# Designing a nanobody against a cyclic nucleotide-binding domain-containing protein

The target is a cyclic nucleotide-binding domain-containing protein from Thalassiosira oceanica.

Target sequence: MVQKRVQKKDADAIYFLGLKHYFGELGLTKDISRVIELFTQAAELGSVKAHHKLGLVYYTGNGVKEDKSRGIHHWQQAAMKGNVESRHILGAAEHDNGNHQLAVQHWMISAKIGEQDSLNCIKELFMEGHATKAQYTEALLGYRDAVEEMKSSQREEAERLGI

Starting nanobody, numbered sequentially along the chain: QVQLAETGGGLVQPGGARTLSCAASESLSSLNAHGWYRQAPGKPRELVAEIFKKGFIDYGDSLKGRFTISRDNAANTVNLQMNNLAPEDTALYYCNADAKENGEWVNYWGQGTQVTVSS

Predicted structure:
């Protein structure tokens, strides 16, 4: 079933096959080169999850020669398609490179859609003097609005279902 | 060669918390990726959380927030804090690490530690 879908070049199926190779069998060395090949194919077909994984692999040099620019490119692709974790990690990558204002820009986006780790990272930069009070206040208010919006949607759904 | 030893498994009540530890025989700084996978009966093995070089973290789907992975360089361990545990979290939890040896990437697994959440 899964191989038949991969032959039809379904991006999600190719990513799933890559995951199966990534896990491997207990006691066997995983074939990192094959995993990266499959994730690359899935990413070329638009897999957001494959882009996220390749960002980690290239940025940290896990299984390939380290290539931070290629890692960031993959995370940018995933973030542009709405992957919250990739948006957060882009902030972390910019921070790792000493680009504090770019880090805040990425973390502001993810904090405003409810990513608590991004809010916490902006708070840390504010306490260290690398972000302004205005930046932290904007992130905090945006985070609170996102969390409140989620709670309102959950209450409306619960009322509809009679819970 | 890298050797991995898991501790911290056991029986937990629903809603409870537990910390798993994975001790490595080599310094954590020599590992490229180090983390946790789990396998429930009859299900495929899945990623729980993994730390890469420079502290970048990848979490399994829907586990971020309840589960937190951290590195303790002083104890030479990678720890998994699990909160608000449910019966669906019952699984054998495996430590895993990637290292580069003689120009090759080698992956290591621990023996696993059982976490059982009572129903």
């Amino acid at each position: 079933m899964v191989q038949k879908r991969v032959q039809k070049k379904d991006a999600d199926a190719i990513y799933f096959l890559g995951l199966k190779h990534y896990f491997g069998e207990l006691g066997l060395t995983k074939d990192i080169s094959r995993v990266i090949e499959l994730f690359t194919q899935a990413a070329e077909l638009g897999s957001v999850k494959a882009h996220h994984k390749l960002g980690l692999v290239y940025y940290t040099g896990n299984g390939v020669k380290e290539d931070k620019s290629r890692g960031i490119h993959h995370w940018q692709q995933a973030a542009m398609k709405g992957n919250v974790e990739s948006r957060h990690i882009l902030g972390a990558a910019e921070h790792d490179n000493g680009n504090h204002q770019l880090a805040v820009q990425h973390w502001m986006i993810s904090a405003k859609i409810g990513e608590q780790d991004s809010l916490n990272c902006i708070k840390e930069l504010f306490m260290e003097g690398h972000a302004t009070k205005a930046q932290y206040t904007e992130a905090l208010l945006g985070y609170r609005d996102a969390v409140e919006e989620m709670k309102s949607s959950q209450r409306e759904e619960a009322e509809r279902l009679g819970i | 060669q890298v050797q991995l030893a898991e501790t911290g498994g056991g029986l937990v009540q629903p809603g409870g918390a537990r910390t798993l530890s994975c001790a490595a025989s080599e310094s954590l700084s020599s590992l490229n990726a180090h983390g946790w996978y789990r396998q429930a009966p009859g299900k495929p093995r899945e990623l729980v959380a993994e730390i890469f070089k420079k502290g970048f973290i990848d979490y399994g789907d829907s586990l971020k927030g309840r589960f937190t992975i951290s590195r303790d360089n002083a104890a030479n361990t990678v720890n998994l804090q699990m909160n608000n545990l449910a019966p669906e979290d019952t699984a054998l939890y495996y430590c895993n690490a990637d290292a580069k040896e003689n120009g090759e990437w080698v992956n290591y697994w621990g023996q696993g530690t059982q976490v059982t959440v009572s129903s």

All structures here are predictions, and every effect comes from comparing computed interfaces rather than from measurement.

## 1. What do F52Q, K54R, V106T and N107Q do together?

Predicted binding is greatly reduced, and no reliable complex emerges. In the binder's CDR2, Phe52 originally rests against target Leu56, Thr60 and Asn62, while Lys54 forms a salt bridge with target Asp96. In CDR3, Val106 grazes target Thr29 and Asn107 meets target Lys30. Losing the ring at 52 is a plausible cause, though the four replacements cannot be separated. The starting nanobody remains the parent sequence until a design outperforms it.

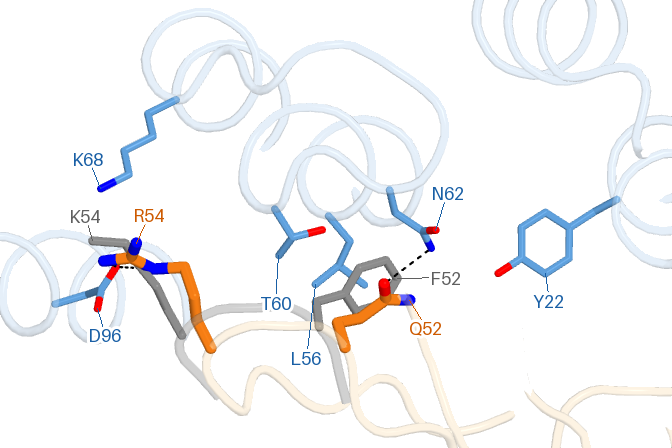
F52Q and K54R near target Leu56, Thr60, Asn62 and Asp96, with old side chains gray, new ones orange and target residues blue. Here and below, any dashes link polar atoms that lie close in one sampled model; the text goes by what most predictions agree on, which may be fewer bonds.

## 2. How does the binder respond to F52W and D98G?

The predicted effect is negative. Trp52 keeps the old ring's contacts and also reaches target Lys53 and Val57. Gly98 in CDR3, however, loses the aspartate's salt bridge to target Lys30 and hydrogen bond to target Asn62, and framework Trp109 leaves target Leu26. These losses may outweigh the extra packing, so both replacements are dropped.

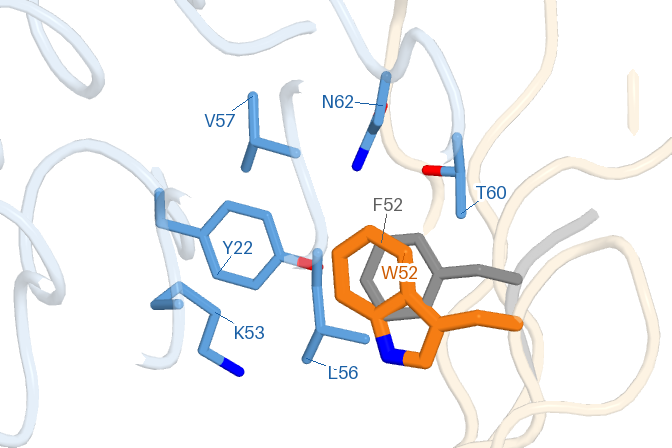
F52W beside target Lys53, Leu56, Val57, Thr60 and Asn62.

## 3. What happens with F52L and W105F?

The modelled interaction gets much weaker, leaving the binder's position uncertain. In the parent sequence, Trp105 of CDR3 lies against target Gly63. Both replacements stay hydrophobic but are smaller, and leucine lacks the flat face that Phe52 presents to target Leu56, so hydrophobicity alone seems insufficient.

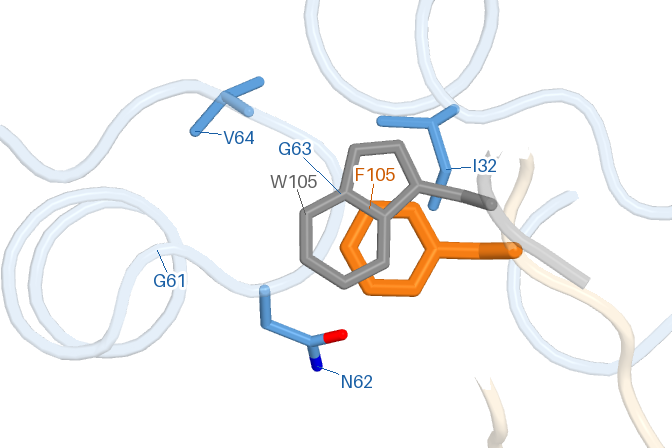
W105F near target Ile32, Asn62 and Gly63.

## 4. Where do F52V, F56W, D58V and N96G lead?

Predicted affinity falls sharply, with no dependable binding arrangement. Besides shrinking Phe52, this design enlarges binder Phe56, which nestles among target Tyr59, Trp75, Ile89, Ala92 and Ala93. Binder Asp58 normally hydrogen-bonds to target His52 and pairs with target Lys53, and valine can do neither. Binder Asn96 has no consistent contact, so the three CDR2 replacements are the likelier causes.

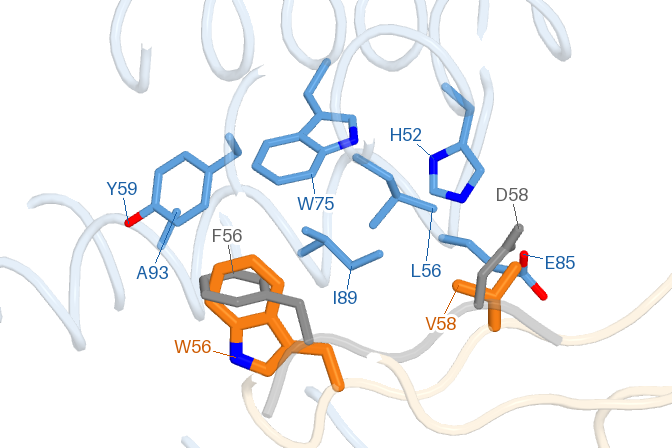
F56W and D58V near target His52, Leu56, Tyr59, Trp75 and Ile89.

## 5. What is the effect of F56S with D98M?

The pair is computed to be strongly unfavorable, and the binder has no clear placement. Serine is probably too small to cover target Tyr59, Trp75 and Ile89 as Phe56 does. Methionine at 98 also lacks the charge that pairs with target Lys30.

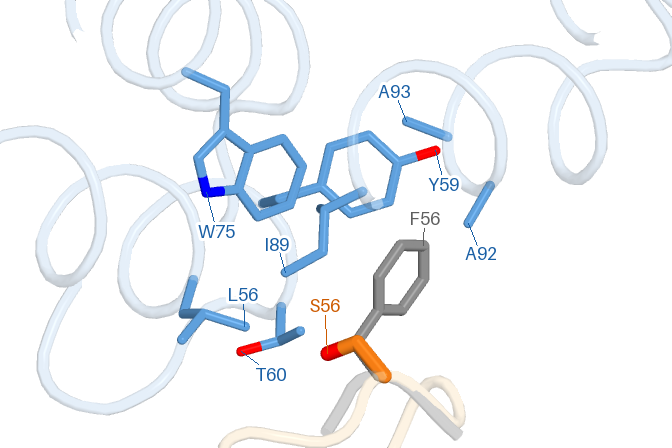
F56S, overlaid on the parent's pose, near target Tyr59, Trp75 and Ile89.

## 6. How do N32Y, K53R, F56R and D58N fare?

Predicted binding is heavily reduced, and the complex cannot be modelled with confidence. In the parent sequence, Asn32 of CDR1 touches target Asn62, and binder Lys53 only brushes target Thr60. The more suspect replacements are F56R, which brings charge to a largely hydrophobic patch, and D58N, which removes the charge facing target Lys53.

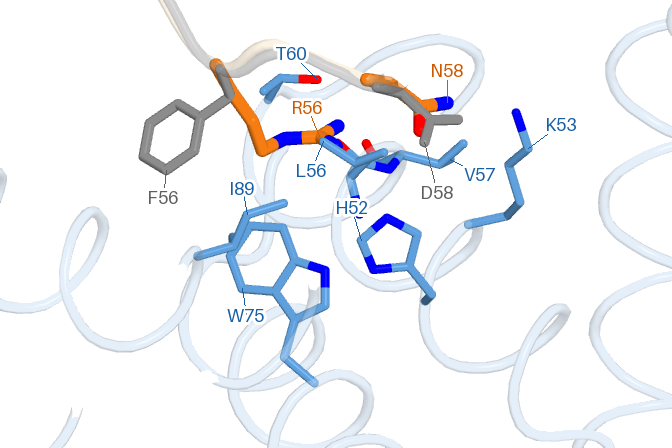
F56R and D58N, overlaid on the parent's pose, near target His52, Lys53, Trp75 and Ile89.

## 7. What follows from K53L and W105Y?

The predicted effect is strongly negative, with no trustworthy fit. Leucine removes a positive charge near target Thr60, and tyrosine puts a smaller, more polar ring where Trp105 meets target Gly63. These modest original contacts do not explain so large a loss.

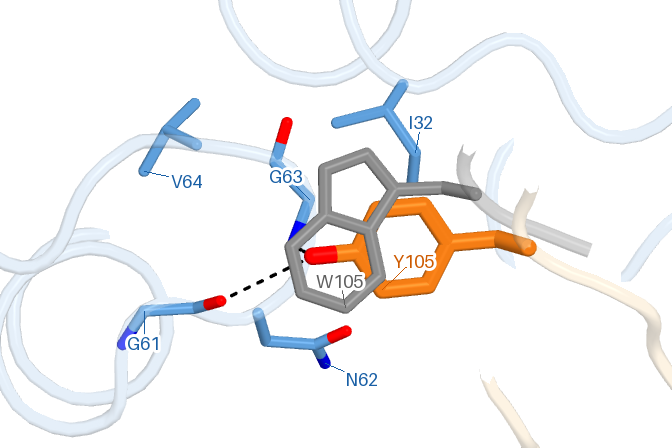
W105Y beside target Ile32, Asn62 and Gly63.

## 8. What comes of F52T and K54E?

Predicted affinity falls steeply, and the binding geometry is unresolved. Binder Lys54 sits near both target Lys68 and target Asp96, so reversing its charge could relieve one repulsion while creating another. Threonine at 52 also offers target Leu56 far less surface than phenylalanine does.

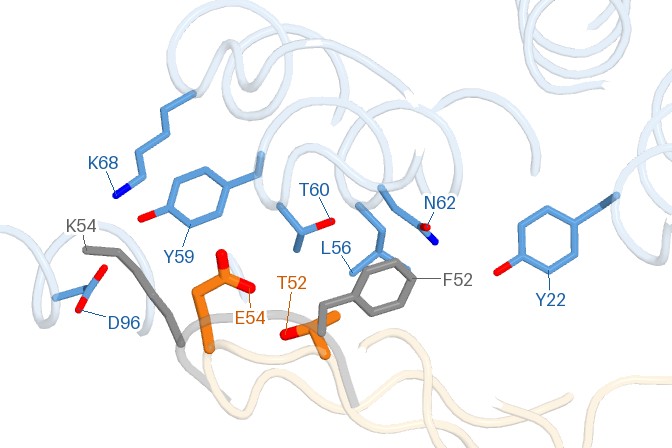
F52T and K54E near target Leu56, Thr60, Lys68 and Asp96.

## 9. What do F52Y and F56W do as a pair?

The modelled interaction gets far weaker, and no convincing complex forms. Both positions stay aromatic: tyrosine adds a hydroxyl to the ring by target Leu56, while tryptophan adds a second ring by target Tyr59 and Trp75. The wider side chain may fit poorly there, but this design alone cannot assign the cause.

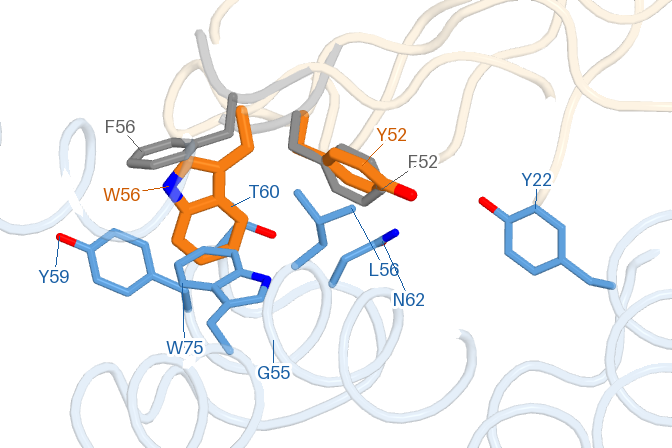
F56W and F52Y, overlaid on the parent's pose, near target Leu56, Tyr59, Thr60 and Trp75.

## 10. How do A33F and D98S affect the interface?

Predicted binding is reduced. In CDR1, Phe33 presses against target Asn62, which alanine scarcely reaches. Ser98, however, only skims that residue and loses both the aspartate's hydrogen bond to it and the salt bridge to target Lys30. As in design 2, added packing apparently fails to make up for removing Asp98. The parent sequence is still the starting nanobody.

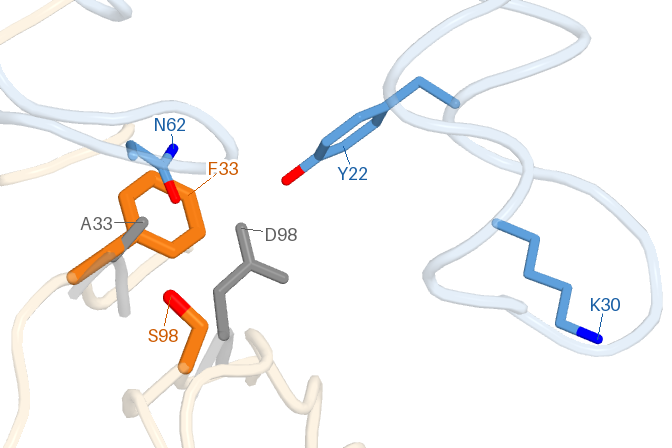
D98S and A33F near target Tyr22, Lys30 and Asn62.

## 11. What happens with N32S and F56Y?

The predicted effect is positive. Ser32 stays against target Asn62 and adds a hydrogen bond to it. Tyr56 keeps its ring on target Tyr59, Trp75 and Ile89, giving up Ala92 and Ala93, while it gains a hydrogen bond to target Asp96. Binder Lys54 loses its salt bridge to that aspartate, and binder Trp109 leaves target Leu26.

A hydroxyl seems to suit the polar edge of this hydrophobic patch, although either new bond could account for the gain. Both replacements enter the parent sequence.

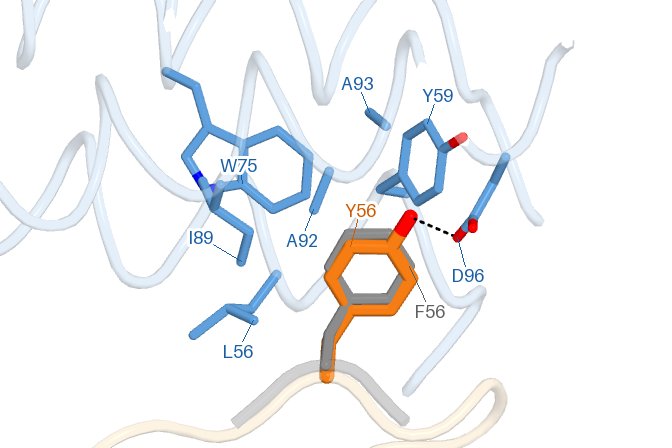
F56Y among target Tyr59, Trp75, Ile89 and Asp96.

## 12. What do S32K, F52V, D98N and V106P bring?

They are computed to be highly unfavorable, with no secure placement of the binder. Binder Ser32, Phe52 and Asp98 all meet target Asn62, so this design disturbs that site from three sides. Asn98 also lacks the charge to pair with target Lys30. Val106 has no lasting contact, though proline could constrain CDR3.

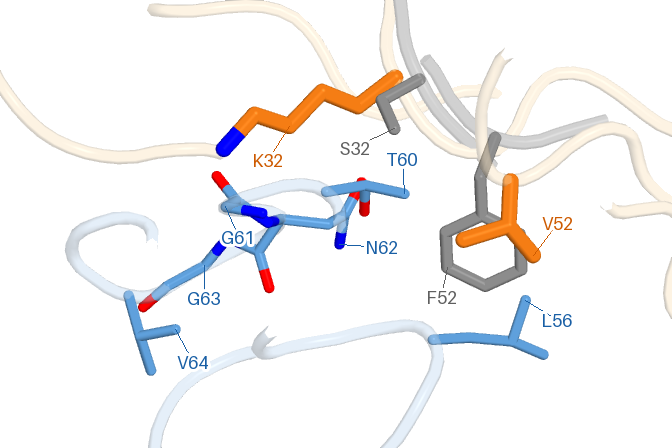
F52V and S32K, overlaid on the parent's pose, near target Leu56, Thr60 and Asn62.

## 13. How does the design fare with F52L and Y56L?

Predicted affinity falls a long way, and the binder's orientation becomes uncertain. Both CDR2 rings give way to leucine, which probably covers less of target Leu56, Tyr59 and Trp75. Its side chain at 56 also cannot hydrogen-bond to target Asp96.

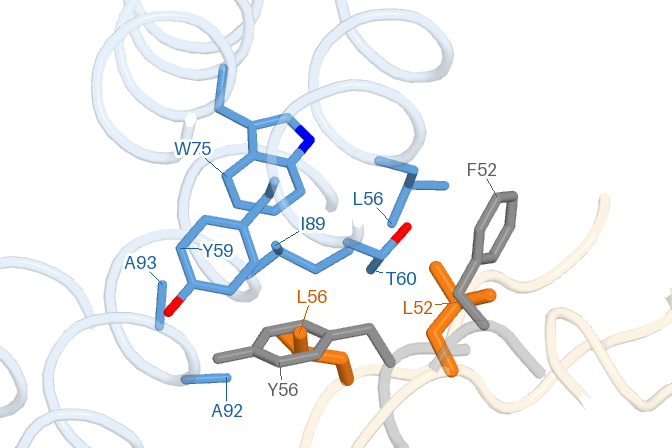
Y56L and F52L near target Leu56, Tyr59, Trp75 and Ile89.

## 14. What results from F52Q, D58E, V106G and N107G?

The modelled interaction gets much weaker, without a credible docked structure. The ring at 52 is gone again, and Glu58 keeps its charge but may be too long for target His52 and Lys53. The glycines could loosen CDR3 where Asn107 meets target Lys30. No single cause can be picked out.

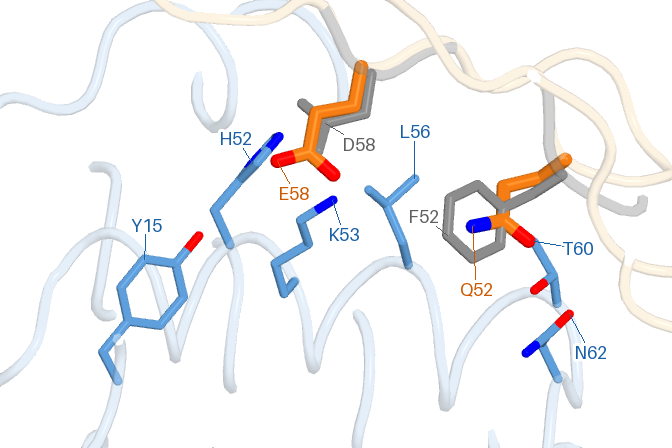
F52Q and D58E, overlaid on the parent's pose, near target His52, Lys53 and Leu56.

## 15. What is the effect of S32I, A33F, F52A and Y56E?

Predicted binding is drastically reduced, and no reliable arrangement is found. Isoleucine cannot make Ser32's side-chain hydrogen bond to target Asn62, and Phe33 adds bulk nearby. Both CDR2 rings disappear, with Glu56 likely bringing negative charge close to target Asp96.

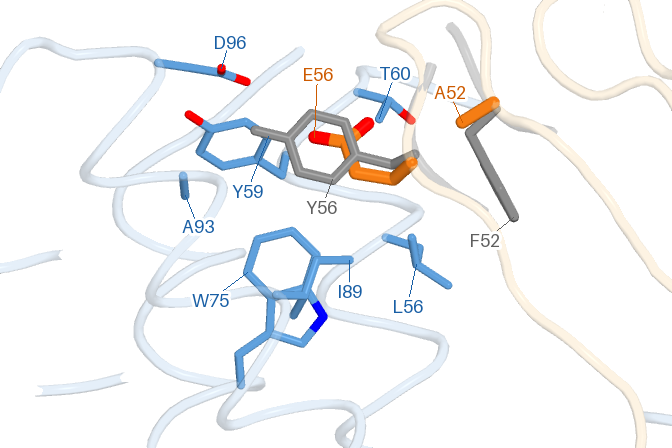
Y56E and F52A, overlaid on the parent's pose, near target Leu56, Trp75, Ile89 and Asp96.

## 16. Where do D58Y and N107Y lead?

The predicted effect is severely negative, leaving the complex poorly defined. Tyrosine cannot reproduce Asp58's salt bridge with target Lys53 and may crowd target His52. The second tyrosine adds bulk where Asn107 touches target Lys30. Like designs 12 to 15, this one is set aside.

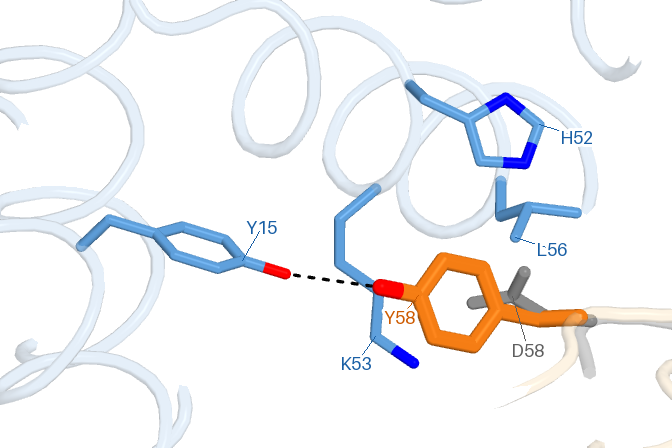
D58Y beside target Tyr15, His52, Lys53 and Leu56.

## 17. How does the binder respond to F52Y and K53R?

Predicted affinity rises. Tyr52 preserves the contacts with target Leu56, Thr60 and Asn62, while Arg53 hydrogen-bonds to the backbone of target Gly61, a bond lysine does not make. CDR3 contacts shift too: binder Asn96 and Asp98 now touch target Tyr22, and Trp105 reaches target Ile32, while Asp98 and Asn107 let go of target Lys30.

Both replacements join the parent sequence, with the credit undivided. Their acceptance suggests that the losses in designs 6 and 9 owe more to the other replacements there.

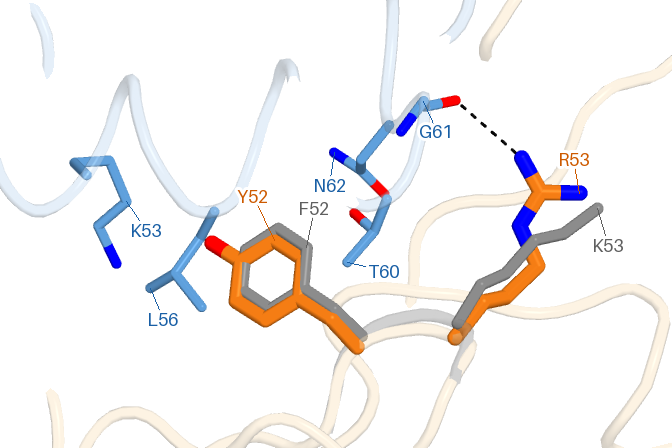
F52Y and K53R beside target Leu56, Thr60, Gly61 and Asn62.

## 18. What comes of I57T, E104R, W105T and N107I?

Predicted binding is improved. In CDR3, Arg104 forms a salt bridge with target Asp31, where glutamate has no stable contact. Thr105 gives up tryptophan's contact with target Asn62, keeps Ile32 and Gly63, and makes a backbone-to-backbone hydrogen bond with Ile32. Ile107 loses asparagine's hydrogen bond to target Tyr22, but rests against Tyr22, Lys30 and Ile32 and pairs its backbone with Lys30. In CDR2, Thr57 remains peripheral, grazing target Leu56 and Ile89.

Binder Trp109 gains a hydrogen bond to the backbone of target Tyr22. Meanwhile, binder Arg53 loses its Gly61 bond, Asn96 its packing on Tyr22, and Asp98 its contact with Ile32. Threonine and isoleucine favor extended backbones, which may help CDR3 lie along the target loop. All four replacements are kept, though none is tested alone.

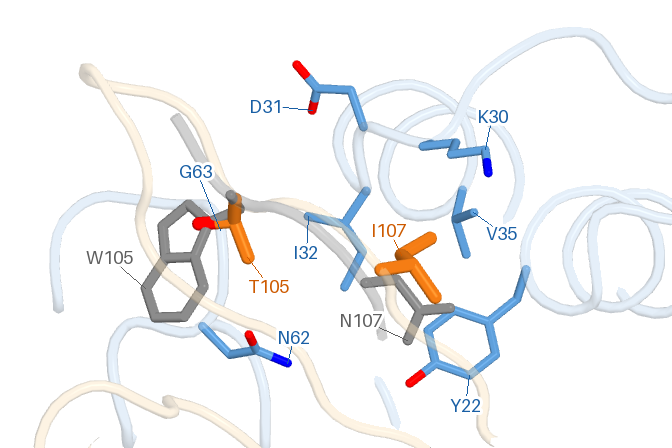
W105T and N107I beside target Tyr22, Lys30, Asp31 and Ile32.

## The final design and what the target wants

Design 18 is the best overall, with a confidently modelled interface and predicted binding far stronger than at the start. It carries N32S, F52Y, K53R, F56Y, I57T, E104R, W105T and N107I.

Final sequence: QVQLAETGGGLVQPGGARTLSCAASESLSSLSAHGWYRQAPGKPRELVAEIYRKGYTDYGDSLKGRFTISRDNAANTVNLQMNNLAPEDTALYYCNADAKENGRTVIYWGQGTQVTVSS

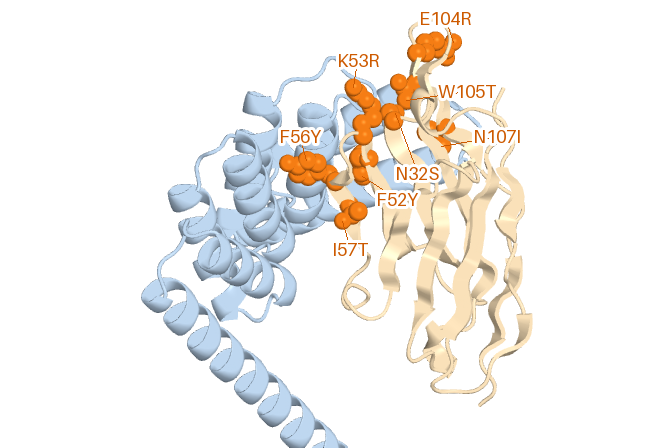
The final complex, with the target pale blue, the binder pale orange and side chains that differ from the start as orange spheres.

In CDR2, the predictions favor single aromatic rings at 52 and 56, with tyrosines in the best design. The first lies on target Leu56, Thr60 and Asn62; the second covers target Tyr59, Trp75 and Ile89 and bonds to Asp96. They also favor keeping the short, acidic Asp58 against target His52 and Lys53.

Along the target loop at residues 60 to 63, the favored partners are hydrogen-bonding side chains: Ser32 and Asp98 for Asn62, and Arg53, which in the final model reaches the Thr60 backbone. Along target Lys30 to Ile32, the favored combination is a positive charge at 104 with the branched Thr105 and Ile107. Framework Tyr37 and Trp109 cover target Tyr22 and Phe23, while binder Asp61 pairs with target Lys49, and binder Lys64 with target Glu115 and Asp117; these four positions are never varied.

The predictions argue against non-aromatic residues or tryptophan at 52 and 56, and against replacing Asp58 or Asp98. Every design changes several residues, so these preferences are inferences from combinations.